The target was a glyoxalase from Chloroflexota, possibly a single domain of the protein, with the sequence: MTSTIKYITFDCHNPLLLAEFWSAVLEYETENWPVIDGATSKPRDGGVPHIAFIKVPEAKTAKNRLHLDIQPVDGAMESEVERLVELGATRIDVFNEPSETWTVMNDPEGNEFCVLKPRFAES

The starting binder was an antibody Fv with these heavy and light variable domains: VH: QVQLQESGPGLVKPSQTLSLTCSFSGFSLSIKEMGVGWIRQPSGKGLEWLAHIYYDDEKNYNPSLKSRLTISKDTSKNQVSLKITSVTAADTAVYFCAHQTKAMKPFRMWGQGTLVTVSS VL: DIQMTQSTSSLSASVGDRVTITCRASQSIYTRLNWYQQKPGKAVKLLIYWTDNLQSGVPSRFSGSGSGTDYTLTISSLQQEDFATYFCQQHYSNALTFGQGTKLEIK

Here is the predicted structure of the unmutated complex.
Amino acid sequence: MTSTIKYITFDCHNPLLLAEFWSAVLEYETENWPVIDGATSKPRDGGVPHIAFIKVPEAKTAKNRLHLDIQPVDGAMESEVERLVELGATRIDVFNEPSETWTVMNDPEGNEFCVLKPRFAES
Amino acid sequence: QVQLQESGPGLVKPSQTLSLTCSFSGFSLSIKEMGVGWIRQPSGKGLEWLAHIYYDDEKNYNPSLKSRLTISKDTSKNQVSLKITSVTAADTAVYFCAHQTKAMKPFRMWGQGTLVTVSS
Amino acid sequence: DIQMTQSTSSLSASVGDRVTITCRASQSIYTRLNWYQQKPGKAVKLLIYWTDNLQSGVPSRFSGSGSGTDYTLTISSLQQEDFATYFCQQHYSNALTFGQGTKLEIK
């Protein structure tokens, strides 16, 4: 007997806002859970994990100890960062290591995440 | 760094077609989610949304004005155009274009506006 | 169409006051409400989106709240530069609509 990750869940202030943001980022589908004051962003093909957002009264007070790393499907990291800023993200910092470069961003509620270089081969 | 600027004729005679152009920089309508909307404001009055167009050519129009409005984009020129047919004095207003995204919706950046007067 | 009503067309207050501007929708809009500030001769400025999310660069004295049909914009300590007209706007419907505006005058 084993398990799979079904949801990655964020506690948040505005579940629908975050679900719409992450659905736009990932081209996922938003589902509203009004009874429990929550929402999800889920893959359109029915895959897992889904990203869930649940309203809680407490504010974020410190850096998250878990964050998402996302990778542009088609295009440069810098272009994706610009798109994400227009969707409501904030650029925080750019890191350059000998073997990797990534950009740290905040989502609209200040959750940290990273945008990586695309996986496809360099010319 | 997003900037938008409206241009238009200033003065238009009744029954003519009003043509407006929004020129913008800092984003492109080739990028998913990007969009431009048009809003107008008659002197001393409130804001009225007219139309918007997104990167995928989805268009929405104010239902009360839909029969007179046409919005289009030229992605390579970073321009969005709005036409209003059969204008009357009621179409005298300051016309704004503004940047929005399809999922998030707020008009995050606005142009300064251009005055259009409909007068014989 | 969803009608947005700002019941107060004009409001006077002094620097340092707490000011509340209200906006009512003709039906539930599920937190899809934005607030804008307009000053004479200036571009319209987004203050708050999705009810209570502060736009980047907007002072923290501005805040929003509400649910269902009833929404508010609050300025916790009014400043001289806050003299402006404030508009709410719903985006629940594809037919976007604004409130008629509330003009804030400083005594």

Residues were numbered sequentially along each chain shown; those marked heavy or light belong to the binder, and all others to the target. The site comprised the helical residues L16, L17, E20, F21, A24, R83, E86 and L87 and the loop residues H13, N14, E27, G88 and P108, a mixture of hydrophobic and polar, often acidic, side chains. Each candidate was made from, and compared with, the best design so far, termed the parent sequence. All structures, and all gains and losses described here, were computational estimates rather than measurements.

The first candidate carried light D52→T in CDR-L2, where the aspartate lay against target H13 and hydrogen-bonded to it. In the complex, this was predicted to be an affinity-reducing change. The threonine could not be placed reliably, but a neutral, branched side chain may have been a poorer partner for histidine than a carboxylate.

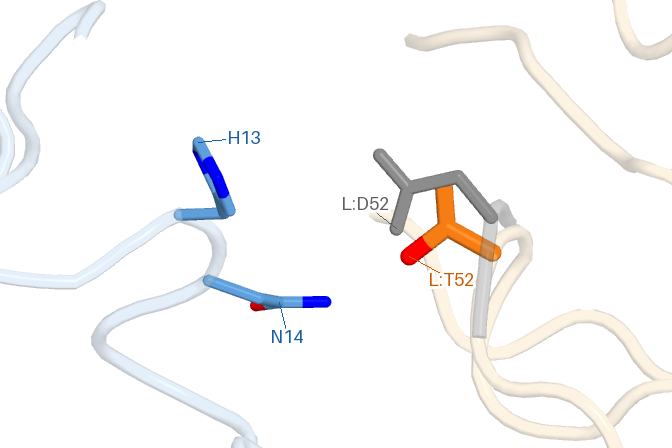
Light D52→T beside target H13 and N14, with the old side chain in gray, the new one in orange and target residues in blue. Dashes in these pictures mark polar contacts in a single prediction; the text goes by what most predictions agree on, which may be fewer bonds.

The next candidate combined heavy I31→E with light W50→F. The isoleucine rested on target R83, while the tryptophan covered L16, L17 and E20 and made a backbone hydrogen bond to N14. The variant was computed to perform worse than the parent sequence. No dependable structure emerged, and neither change could be blamed alone, although both plausibly reduced the hydrophobic surface offered to the target.

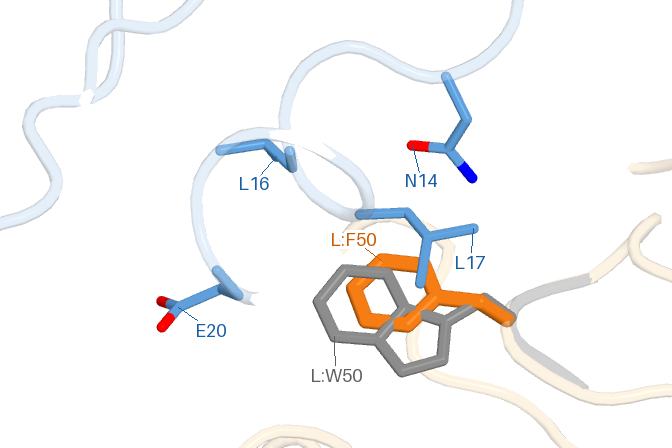
Light W50→F, laid onto the earlier design's pose, with target N14, L16, L17 and E20.

With light D52→S introduced, replacing the hydrogen-bonding partner of target H13, the predicted affinity fell. The serine's position was uncertain. Since threonine had also fared worse, a hydroxyl appeared to be an inadequate substitute for the carboxylate.

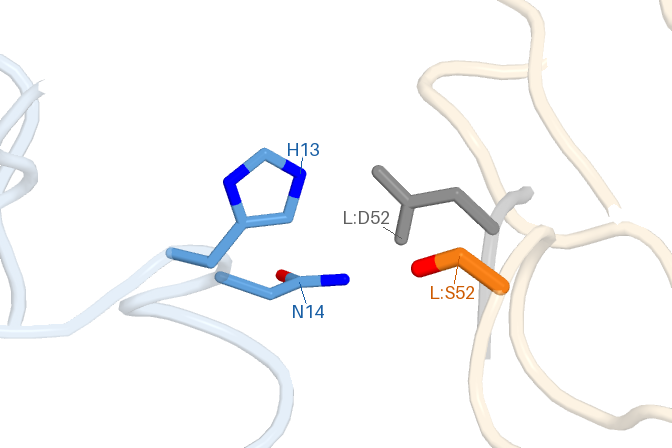
Light D52→S beside target H13 and N14.

Heavy K32→I and heavy E33→G altered neighbours in CDR-H1. The lysine formed a salt bridge with target E27, and the glutamate lay against A24 and L87. Together the changes yielded a binder modelled as looser. Its geometry was unresolved, so the loss might have reflected the missing charge pair, the missing packing or both.

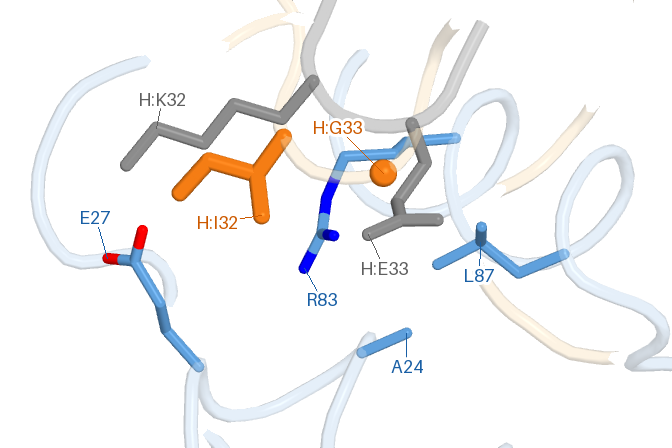
Heavy K32→I and E33→G with target A24, E27, R83 and L87.

Heavy M104→Q replaced a CDR-H3 methionine that sat among target L17, E20, F21 and L87. With glutamine in place, predicted binding fell. The new contacts could not be established, but a polar amide would be expected to suit this largely hydrophobic patch poorly, because burial costs it hydrogen bonds to water.

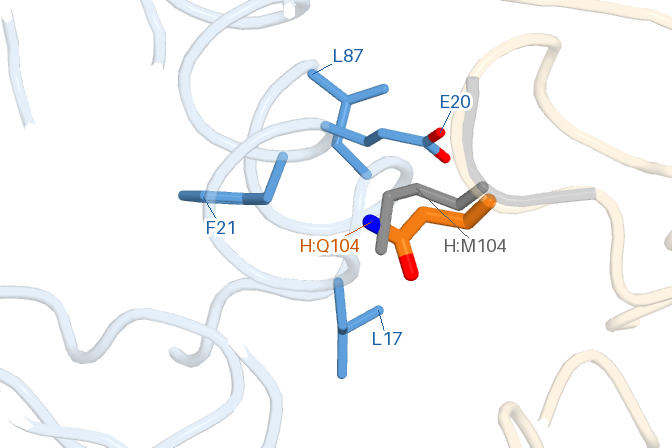
Heavy M104→Q among target L17, E20, F21 and L87.

Another candidate paired heavy M104→Q, at that same patch, with light Y49→F, at a framework tyrosine that leaned on target L17. The pair was predicted to reduce affinity, and gave no trustworthy binding geometry. Removing the tyrosine hydroxyl evidently did not make up for the glutamine, though its own effect remained unknown.

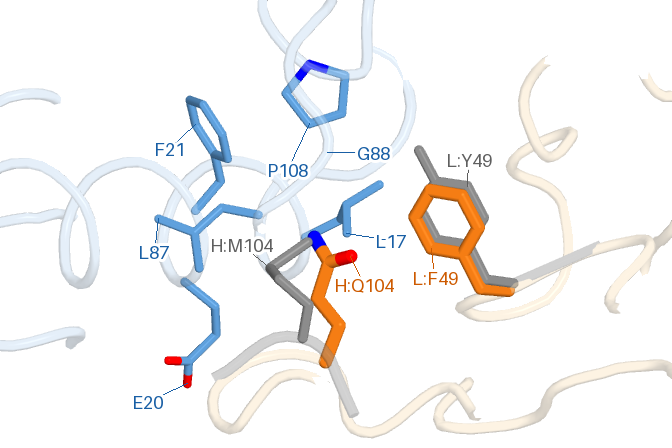
Heavy M104→Q and light Y49→F, laid onto the earlier design's pose, with target L17, E20, F21, L87, G88 and P108.

Light W50→Y exchanged the tryptophan spanning target L16, L17 and E20 for another aromatic residue. In the predictions, this variant performed worse than the parent sequence. The tyrosine was not placed with confidence, but its single ring may have covered the leucines less fully than the indole.

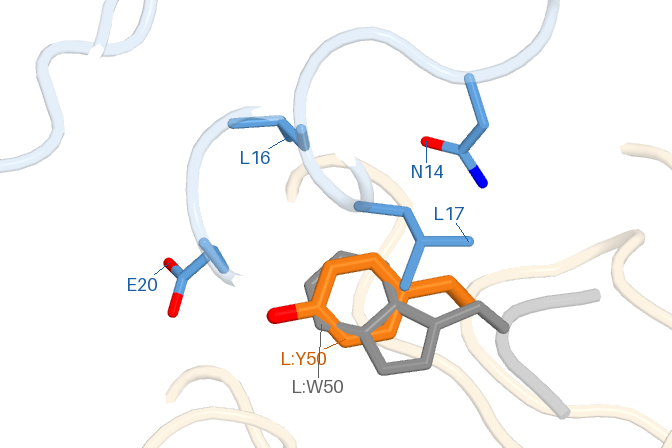
Light W50→Y with target N14, L16, L17 and E20.

Heavy M104→I again changed the methionine lying among target L17, E20, F21 and L87. With isoleucine introduced, the computed affinity rose sharply, and this candidate became the parent sequence. The isoleucine touched the same residues, so the identity of its partners did not explain the gain. A likely reason was shape: the β-branched side chain is hydrophobic but less flexible than methionine, and may have fitted the patch while giving up less freedom on binding.

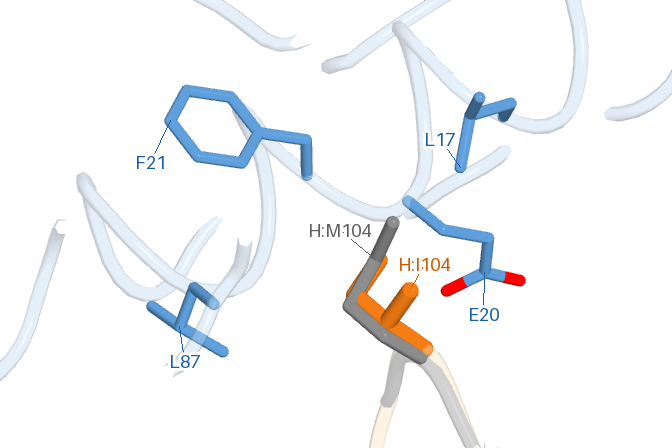
Heavy M104→I among target L17, E20, F21 and L87.

On this background, light Y49→Q and light D52→S replaced the ring resting on target L17 and the carboxylate bonded to H13. They yielded a binder predicted to be much looser. The glutamine only grazed L17, and the serine kept no stable contact. Light N53 gained a hydrogen bond to the backbone of target P108, while heavy M34 lost its packing against R83. Weaker contact at both changed positions probably contributed, in keeping with the earlier result for serine alone.

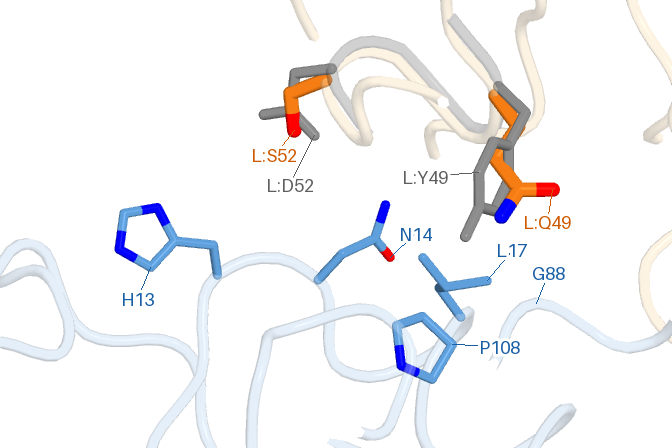
Light Y49→Q and D52→S with target H13, N14, L17, G88 and P108.

Heavy A103→W and heavy I104→P were made together in CDR-H3. The alanine only brushed target E20 and A24, whereas the isoleucine engaged L17, E20, F21 and L87. With both in place, modelled binding fell steeply, and no reliable structure was obtained. Tryptophan may have been too bulky, or proline may have distorted the loop while removing the isoleucine's packing.

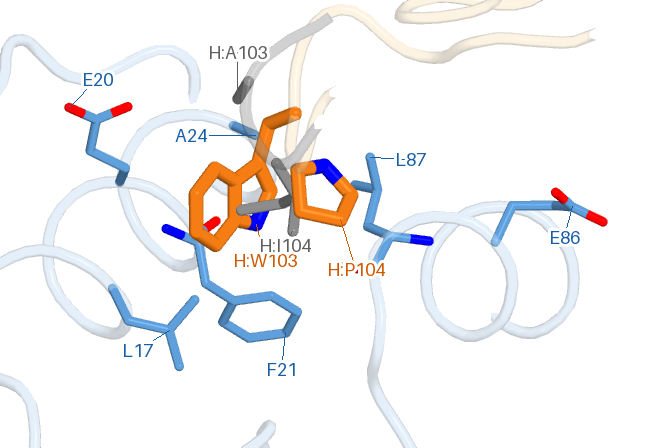
Heavy A103→W and I104→P with target L17, E20, F21, A24, E86 and L87.

Heavy E33→G, on its own, removed the side chain lying against target A24 and L87. It was computed to be a strongly affinity-reducing change. Glycine scarcely reached L87; heavy T101 also lost its packing on E86, and heavy I104 its packing on E20 and F21. New contacts did not compensate: heavy A103 met L87, heavy R108 formed a salt bridge with E86, and light T31 hydrogen-bonded to N14. The glutamate therefore seemed both to supply packing and to help keep CDR-H3 seated.

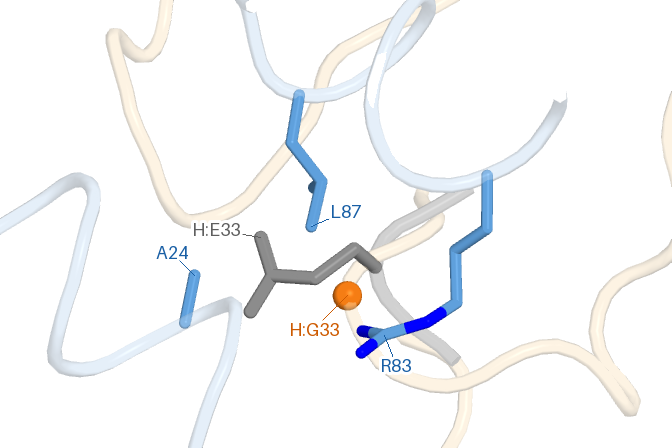
Heavy E33→G with target A24, R83 and L87.

Light W50→Y was next combined with light N53→T. The tryptophan covered target L16, L17 and E20, and the asparagine touched L17. This variant was predicted to perform worse than the parent sequence. Tyrosine retained the leucine contacts and the backbone bond to N14 and hydrogen-bonded to E20, while threonine stayed against L17. Light R32 gained packing on L16 and a salt bridge with E20, and light D52 a hydrogen bond to N14, but heavy I104 came away from L87. The added polar contacts apparently did not repay the lost hydrophobic packing.

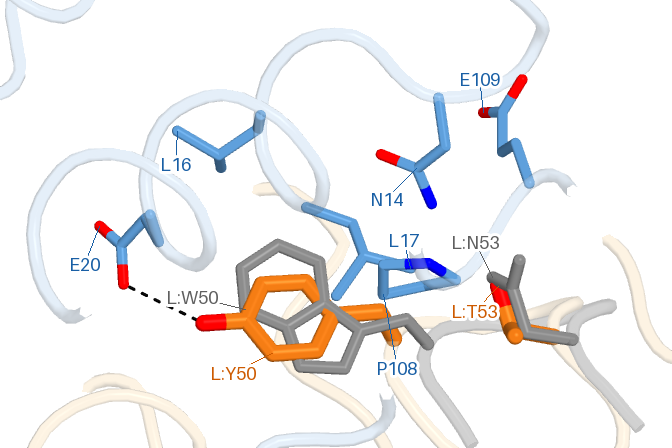
Light W50→Y and N53→T with target N14, L16, L17, E20, P108 and E109.

Light W50→Y was then made alone, replacing the same indole over target L16, L17 and E20 in the parent sequence carrying heavy I104. The expected affinity fell markedly. Tyrosine kept its contacts with N14, L17 and E20 and added a hydrogen bond to E20, but no longer packed against L16. Light R32 again paired with E20, light D52 gained contacts with H13 and N14, and heavy I104 again lost L87. Comparison with the preceding candidate suggested that light T53 had softened the penalty, perhaps by letting the tyrosine stay on L16.

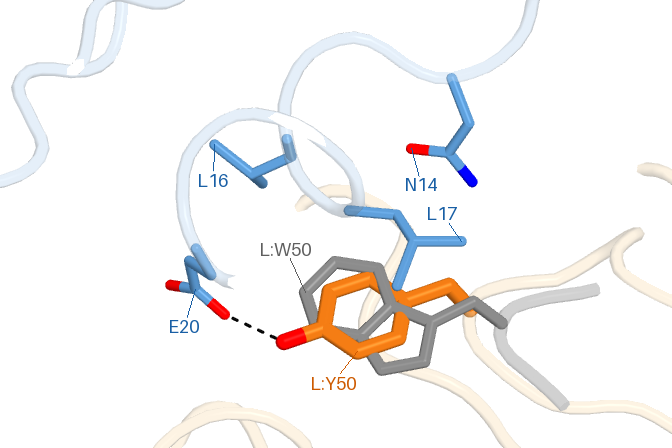
Light W50→Y beside target N14, L16, L17 and E20.

Heavy I104→V shortened the side chain among target L17, E20, F21 and L87, and the accompanying heavy R108→A removed an arginine that hydrogen-bonded to the backbone of E86 and L87. These changes yielded a far looser binder in the predictions. No convincing arrangement was found; an underfilled patch and the loss of those hydrogen bonds were both plausible causes.

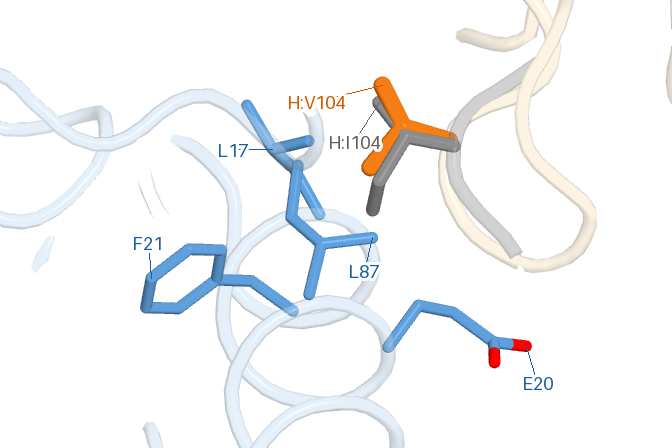
Heavy I104→V among target L17, E20, F21 and L87.

Heavy A103→L and heavy R108→L placed leucines where alanine had skimmed target E20 and A24 and arginine had bonded to the backbone of E86 and L87. With these in place, computed binding fell substantially. Neither leucine could be located reliably. Crowding at heavy position 103 may have contributed, as may the inability of a leucine side chain to donate the arginine's hydrogen bonds.

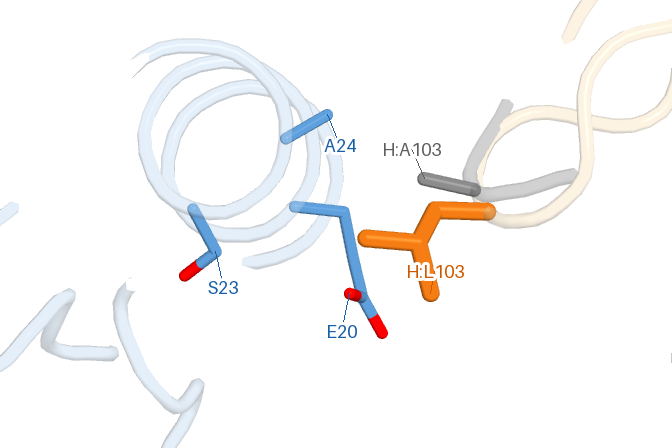
Heavy A103→L with target E20, S23 and A24.

Light R32→M and light N53→I changed a CDR-L1 arginine that hardly reached target L16 and the CDR-L2 asparagine against L17. The pair was predicted to enhance affinity, and both changes passed into the parent sequence. Methionine now packed against L16, and isoleucine against L17. Light T31 gained a hydrogen bond to N14, while light Y49 lost its contact with L17. Matching the target's leucines with nonpolar side chains probably improved their burial, although the share of each change could not be separated.

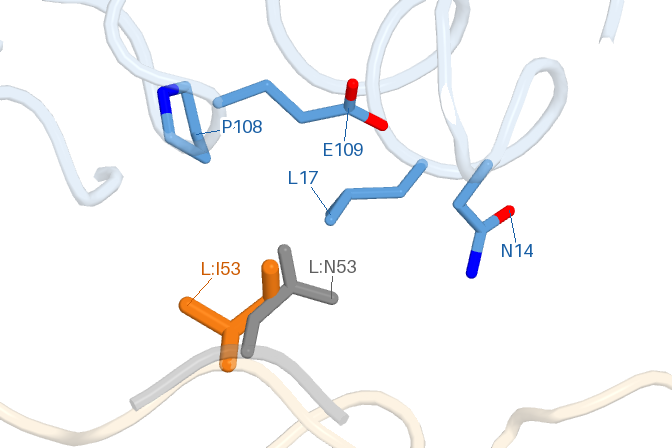
Light N53→I with target N14, L17, P108 and E109.

Heavy H99→P and light W50→Y replaced a CDR-H3 histidine hydrogen-bonded to target E86 and the tryptophan over L16, L17 and E20. The variant was modelled as performing far worse than the parent sequence, and its contacts remained undetermined. Proline could not have supplied the histidine's hydrogen bond, but tyrosine had already been unfavourable alone, so the cost of the proline was unclear.

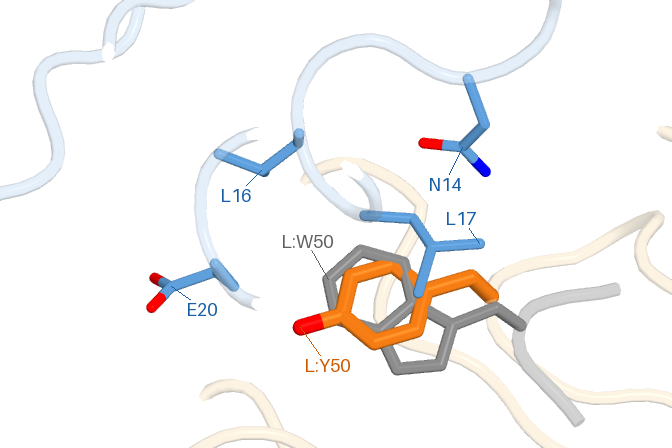
Light W50→Y shown with target N14, L16, L17 and E20.

The best design overall carried heavy M104→I, light R32→M and light N53→I, giving the sequence: VH: QVQLQESGPGLVKPSQTLSLTCSFSGFSLSIKEMGVGWIRQPSGKGLEWLAHIYYDDEKNYNPSLKSRLTISKDTSKNQVSLKITSVTAADTAVYFCAHQTKAIKPFRMWGQGTLVTVSS VL: DIQMTQSTSSLSASVGDRVTITCRASQSIYTMLNWYQQKPGKAVKLLIYWTDILQSGVPSRFSGSGSGTDYTLTISSLQQEDFATYFCQQHYSNALTFGQGTKLEIK

Its predicted binding was far better than that of the starting binder, and its interface was modelled with moderate confidence.

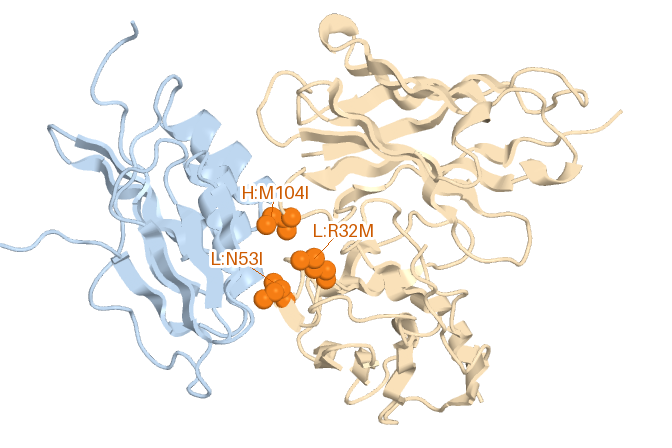
The whole final complex, with the target in pale blue, the binder in pale orange and side chains that differ from the start as orange spheres.

Taken together, the predictions favoured a binder that covered the hydrophobic surface of target L16, L17, F21 and L87 with well-fitted nonpolar side chains. The clearest preferences were for isoleucine at heavy 104 and the broad ring of tryptophan at light 50, with methionine at light 32 and isoleucine at light 53 favoured as a pair. Around this core, single changes supported aspartate at light 52, facing target H13, and glutamate over glycine at heavy 33, against A24 and L87. The best design also kept heavy K32 paired with E27, heavy H99 bonded to E86, heavy R108 bonded to the backbone of E86 and L87, and heavy I31, M34 and T101 packed along R83, E86 and L87, although none of these positions was changed in isolation.

The predictions disfavoured a polar amide at heavy 104, a smaller ring at light 50, small hydroxyl residues at light 52 and glycine at heavy 33. Prolines in CDR-H3 and bulky residues at heavy 103 also appeared best avoided, on the weaker evidence of paired changes. Additional hydrogen bonds and salt bridges did not improve predicted binding when they came at the expense of packing by heavy I104.